Mutating a nanobody against iron superoxide dismutase

The target is the iron superoxide dismutase of Escherichia coli, an enzyme that converts superoxide to oxygen and hydrogen peroxide. The site considered here comprises a strand with backbone groups available for hydrogen bonding, together with neighboring loops and parts of helices.

Target sequence: SFELPALPYAKDALAPHISAETIEYHYGKHHQTYVTNLNNLIKGTAFEGKSLEEIIRSSEGGVFNNAAQVWNHTFYWNCLAPNAGGEPTGKVAEAIAASFGSFADFKAQFTDAAIKNFGSGWTWLVKNSDGKLAIVSTSNAGTPLTTDATPLLTVDVWEHAYYIDYRNARPGYLEHFWALVNWEFVAKNLAA

The binder is a nanobody of 123 residues, numbered sequentially rather than by an antibody scheme.

Starting sequence: QLQLQESGPGLVKPSETLSLTCTVSGGSVSSNRYEWGWIRQPPGKGLEWIGHIYYSGRTYYNPSLENRVTISVDTSKNQFSLKLSSVTAADTAVYYCARRPVIRVVGEPSAYRGQGTLVTVSS

All structures and outcomes below are computed predictions, untested by experiment. At the start, binder CDR3 lies along the target strand, with V102, R104 and V106 making backbone hydrogen bonds to target S139, S137 and I135, respectively. Each mutant is made from, and compared with, the working design, meaning the best so far. Only improvements are carried forward.

The first mutant is R104Q. Besides its backbone bond, binder R104 hydrogen bonds to target N117 and S139. Set against the working design, the mutant is predicted to bind far more weakly. No reliable bound arrangement emerges. Glutamine is polar, but probably lacks the reach or charge that suits arginine to this site.

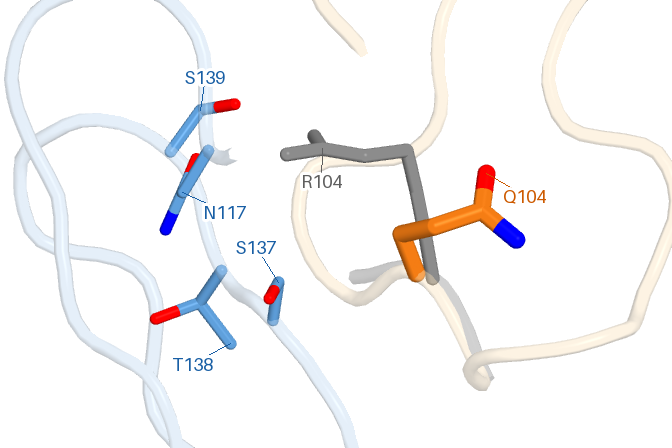
R104Q near target N117, S137, T138 and S139, with the old side chain gray, the new one orange and target residues blue. Here and below, any dashes link polar atoms that lie close in one sampled model; a bond that most other predictions lack is treated as absent in the text.

The next mutant combines E35F in CDR1 with Y60N in CDR2. E35 hydrogen bonds to target S139, while Y60 rests against target F118 and G119. Predicted binding moves sharply downward, and the binder's placement becomes uncertain. Losing either the hydrogen bond or the aromatic packing could be responsible.

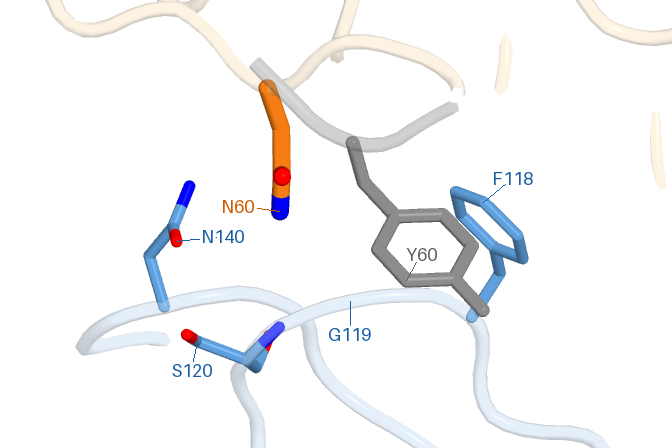
Y60N near target F118, G119, S120 and N140.

R100F replaces a CDR3 arginine that only grazes target F118 and S139. The computed effect on binding is about neutral, so R100 stays. The phenylalanine finds no lasting partner, although binder N32 adds contacts with target S59 and F64, and binder R104 with target S137. The charge at position 100 appears dispensable.

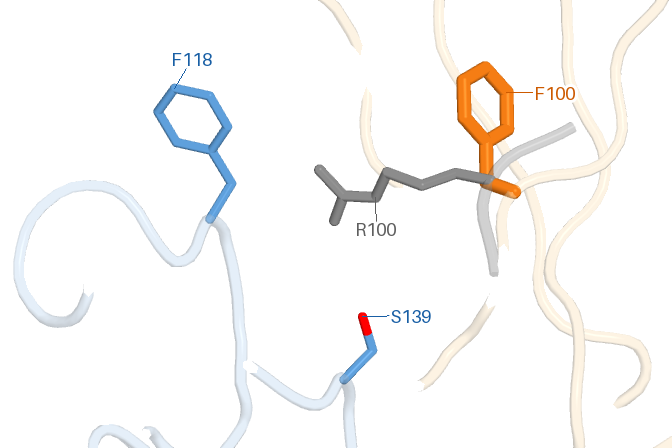
R100F near target F118 and S139.

Y60W and R104F together enlarge the ring lying on target F118 and G119 and replace the arginine bonded to target N117 and S139. The pair is expected to lower affinity. W60 preserves the packing, and F104 lies against target S137 with its backbone bond intact, but the arginine's other hydrogen bonds disappear, a plausible cause. Target S139 also gains a bond from binder R100 and loses packing from binder V102.

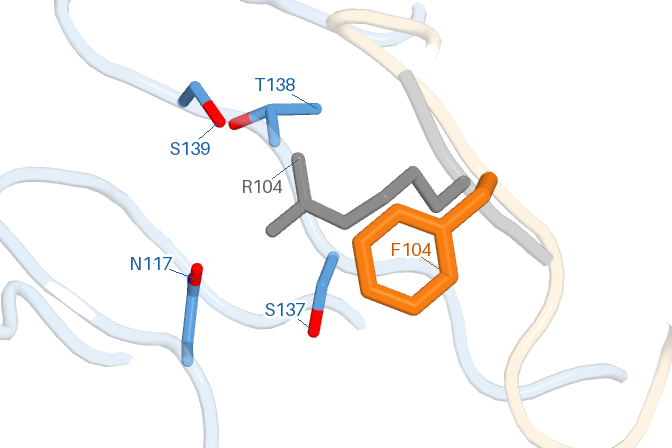
R104F near target N117, S137, T138 and S139.

N32K with R104L changes a CDR1 residue touching target E60, along with the same hydrogen-bonding arginine. The predicted change in binding is a large decrease, with no dependable model of the complex. Leucine has no polar side-chain groups to offer, although the lysine's share of the loss is unknown.

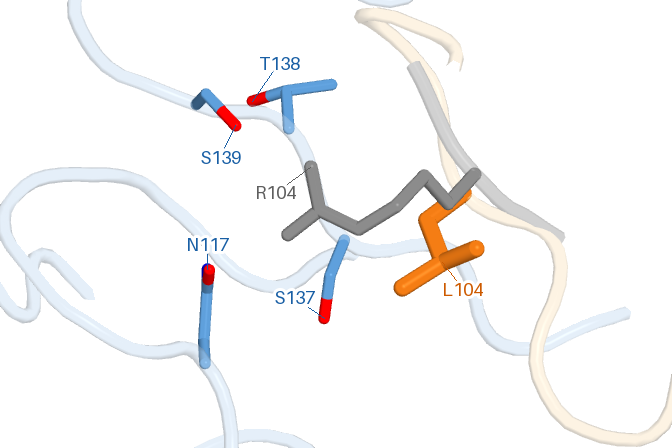
R104L near target N117, S137, T138 and S139.

R104F now appears alone, again replacing the partner of target N117 and S139. Against the working design, it is predicted to lose heavily on binding. The binder cannot be placed reliably. Since the earlier double mutant fared less badly, Y60W may have cushioned the loss in that setting.

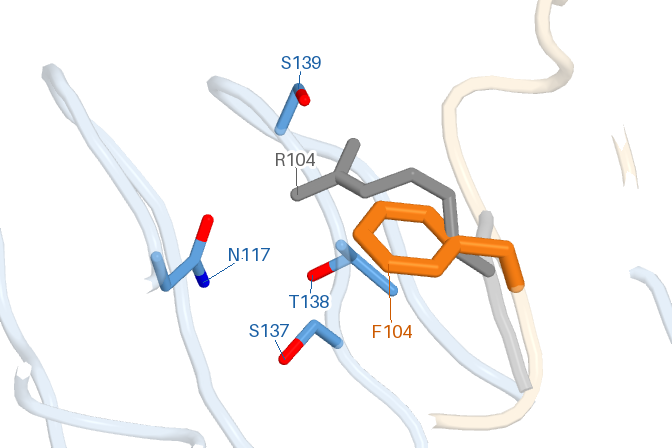
R104F beside target N117, S137, T138 and S139.

V102L and R104P alter two residues whose backbones pair with target S139 and S137. In the comparison, modelled binding proves far inferior, and no convincing complex forms. Proline lacks both arginine's polar tip and a backbone amide hydrogen, so it probably disrupts the pairing. The leucine's effect cannot be separated.

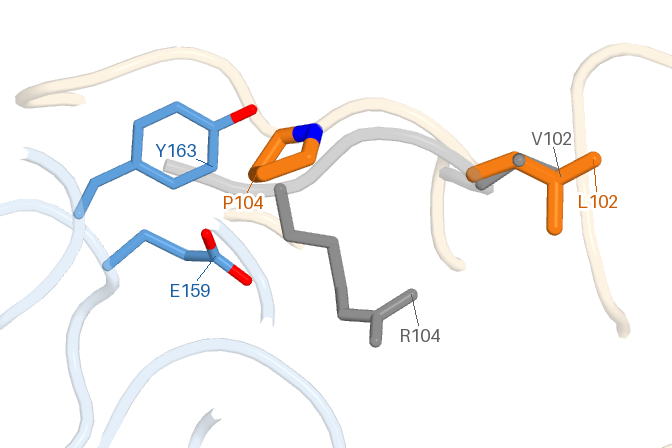
R104P and V102L near target E159 and Y163, with the old binder superimposed on the new pose.

R33N shortens a CDR1 residue that merely brushes target S59, F64 and T146. The direction of predicted binding is steeply downward, and the binder has no well-defined position. Such light contacts do not explain so large a loss.

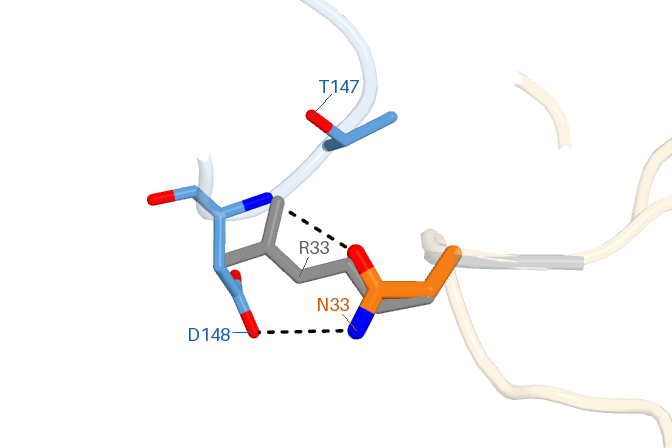
R33N near target T147 and D148, with the old binder superimposed on the new pose.

V102A trims the valine that both packs against target S139 and bonds to its backbone. The computed effect is unfavorable for binding. Alanine only skims target S137, T138 and S139, and new contacts from binder N32 and R33 do not compensate. Valine's branched side chain favors extended backbones, so it may support the pairing as well as fill space.

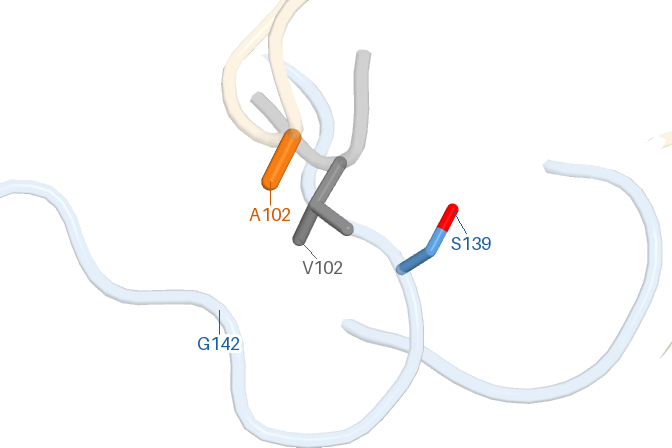
V102A near target S139 and G142.

V106M lengthens a side chain nestled against target A113, I135 and V136. It is expected to leave affinity essentially intact and is not kept. Methionine retains the backbone bond and packs against target Q109 and I135, while a few contacts shift elsewhere. This position seems to accept more than one hydrophobic shape.

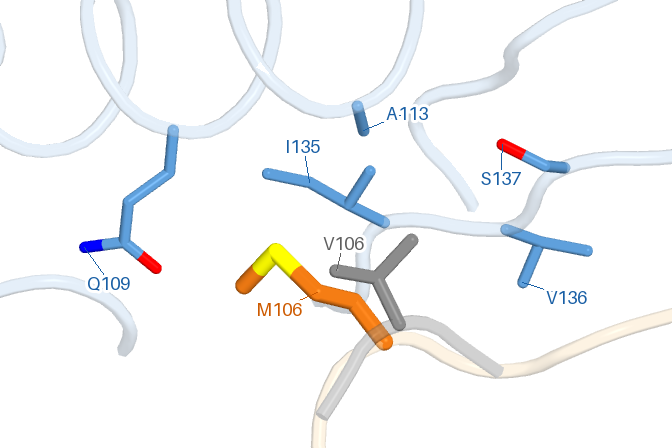
V106M near target Q109, A113, I135, V136 and S137.

R104Y puts a hydroxyl-bearing ring in place of the arginine that reaches target N117 and S139. Beside the working design, its predicted binding is inferior. Tyrosine packs against target S137 and keeps that backbone bond, but replaces neither of the other hydrogen bonds, which probably accounts for the decline. Binder N32, R33 and Y55 gain contacts, while Y60 and V102 lose some packing.

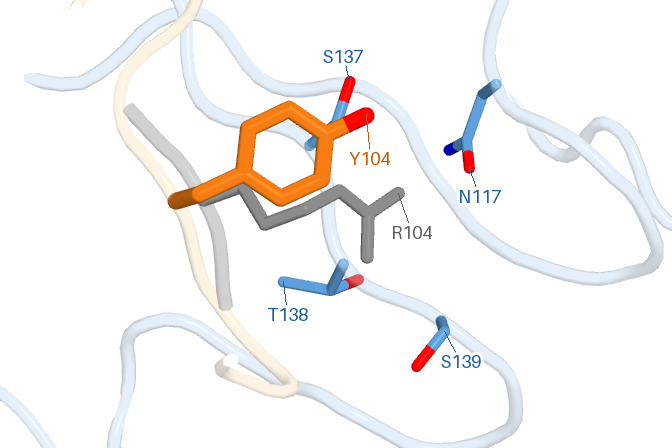
R104Y near target N117, S137, T138 and S139.

N32I makes the CDR1 residue touching target E60 hydrophobic. Predicted binding moves upward, and this mutant becomes the working design. Isoleucine keeps that contact and adds packing against target F64. A nonpolar side chain presumably covers the aromatic ring better than an amide does.

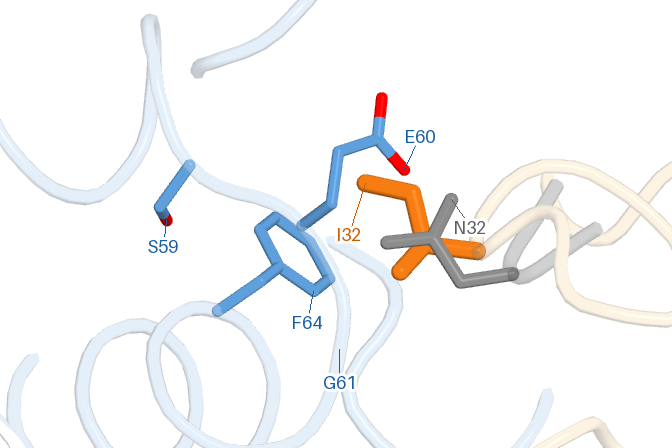
N32I near target S59, E60, G61 and F64.

R104Y is repeated with I32 in place, once more exchanging the arginine bonded to target N117 and S139. The modelled effect on binding is strongly unfavorable. Tyrosine again holds only target S137, although binder H52 and P63 now touch target F118 and binder R100 bonds to target S139. The gain in CDR1 apparently does not make the arginine expendable.

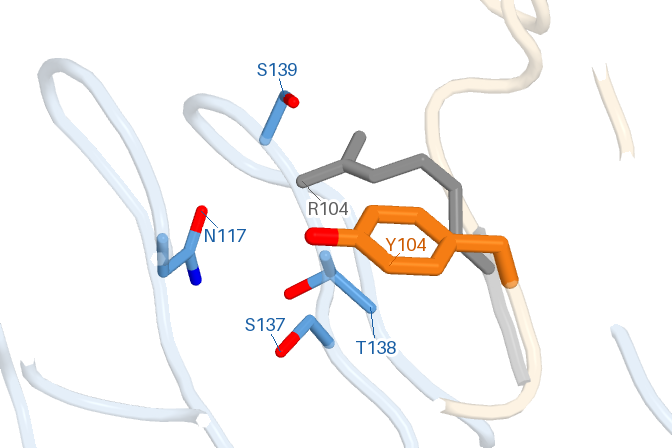
R104Y beside target N117, S137, T138 and S139.

I32W and R58N change the isoleucine on target E60 and F64 and a CDR2 arginine lying against target W158. Affinity is expected to stay about the same, so neither is adopted. W32 keeps both packing partners and hydrogen bonds to target E60, whereas N58 makes no persistent contact. Binder H52, P63 and V106 add contacts. Position 32 seems to have room for a large ring, although opposing effects of the two mutations could cancel.

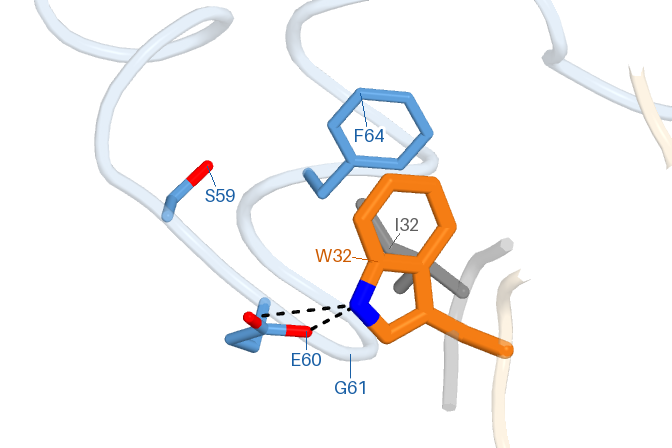
I32W near target S59, E60, G61 and F64.

R104L with V106R removes the arginine at target N117 and S139 and introduces one where valine meets target A113 and I135. Computed binding shows a large decrease, with no trustworthy placement of the binder. An arginine two residues along evidently fails to substitute, and its charge may suit that nonpolar patch poorly.

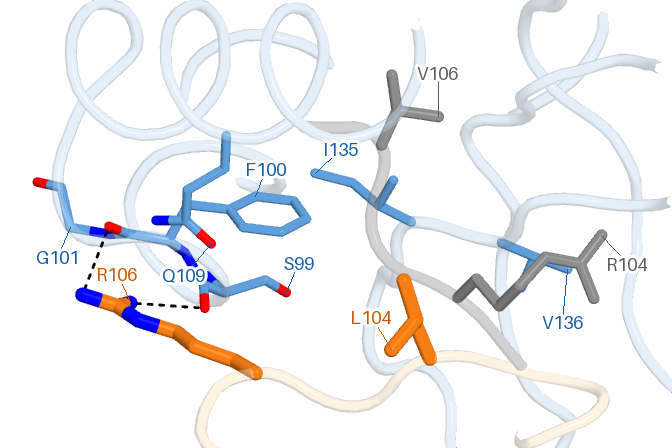
V106R and R104L near target S99, F100, G101, Q109, I135 and V136, with the old binder superimposed on the new pose.

R58S and Y60S shrink two CDR2 residues, the first resting on target W158 and the second on target F118 and G119. The mutant is predicted to win on binding, and both serines join I32 in the working design. S58 hydrogen bonds to target N140, and S60 to the backbone of target F118 and G119. Small hydroxyl-bearing side chains may match these polar groups better than bulky ones, but neither mutation can be credited alone.

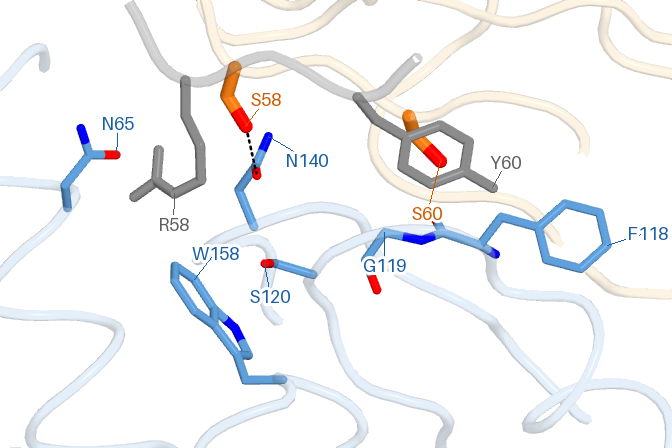
Y60S and R58S near target N65, F118, G119, S120, N140 and W158.

H52Y in CDR2 and E108K in CDR3 replace residues with no consistent target contact. Compared with the working design, the mutant has superior predicted binding, and both mutations are carried forward. Neither new residue touches the target consistently either, so the contacts leave this improvement unexplained.

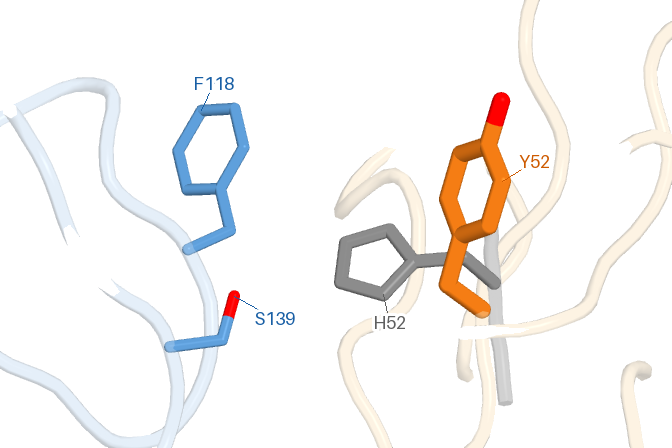
H52Y near target F118 and S139.

Y55T and Y61W alter two CDR2 tyrosines. Y55 hydrogen bonds to target N65 and the backbone of target G61, while Y61 scarcely meets target F118. Predicted binding goes down. T55 loses steady contact and W61 remains peripheral. Binder Y52 and S60 gain bonds to the target backbone, but framework W49 loses its packing on target F118. Threonine is probably too short to make tyrosine's bonds, although Y61W may contribute to the loss.

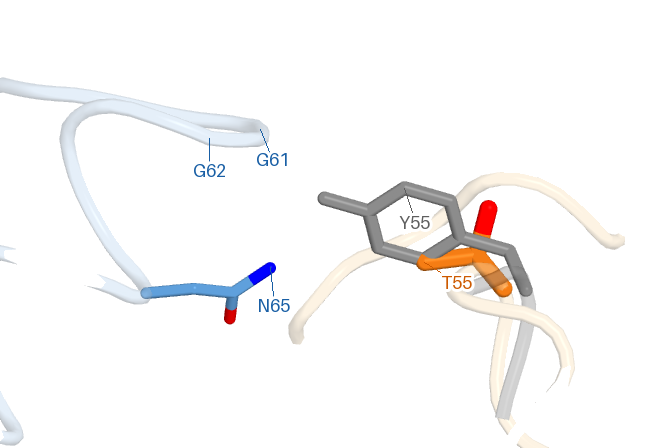
Y55T near target G61, G62 and N65.

The best design overall therefore carries N32I, H52Y, R58S, Y60S and E108K. It is predicted to bind far better than the starting nanobody, and its interface is modelled with confidence.

Final sequence: QLQLQESGPGLVKPSETLSLTCTVSGGSVSSIRYEWGWIRQPPGKGLEWIGYIYYSGSTSYNPSLENRVTISVDTSKNQFSLKLSSVTAADTAVYYCARRPVIRVVGKPSAYRGQGTLVTVSS

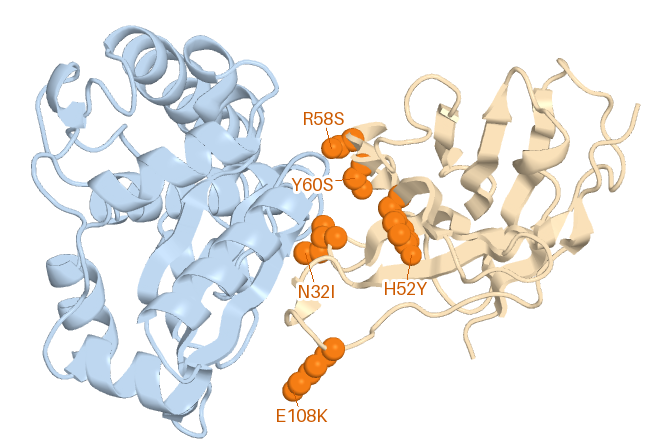
The final complex, with the target pale blue, the binder pale orange and side chains that differ from the start as orange spheres.

Against this target, the predictions favor a CDR3 that pairs its backbone with target I135, S137 and S139. They favor arginine at binder position 104, bonding to target N117 and S139, among hydrophobic neighbors: valine at 102, isoleucine at 103 against target T138 and T147, and valine or methionine at 106.

In CDR1, the favored design has a hydrophobic residue at 32 against target F64, with R33 forming a salt bridge to target E60 and E35 bonding to target S139. In CDR2, it keeps Y54 and Y55 bonded to target N65 and uses small polar residues at 58 and 60, though of these only S58 retains a steady bond in the final model. Framework W49 and P63 cover target F118, and binder Y52 and K108 are favored as a pair for no evident reason. The predictions weigh against replacing R104, shrinking V102 to alanine or changing R33 to asparagine, and against the paired mutations that remove E35 or Y55.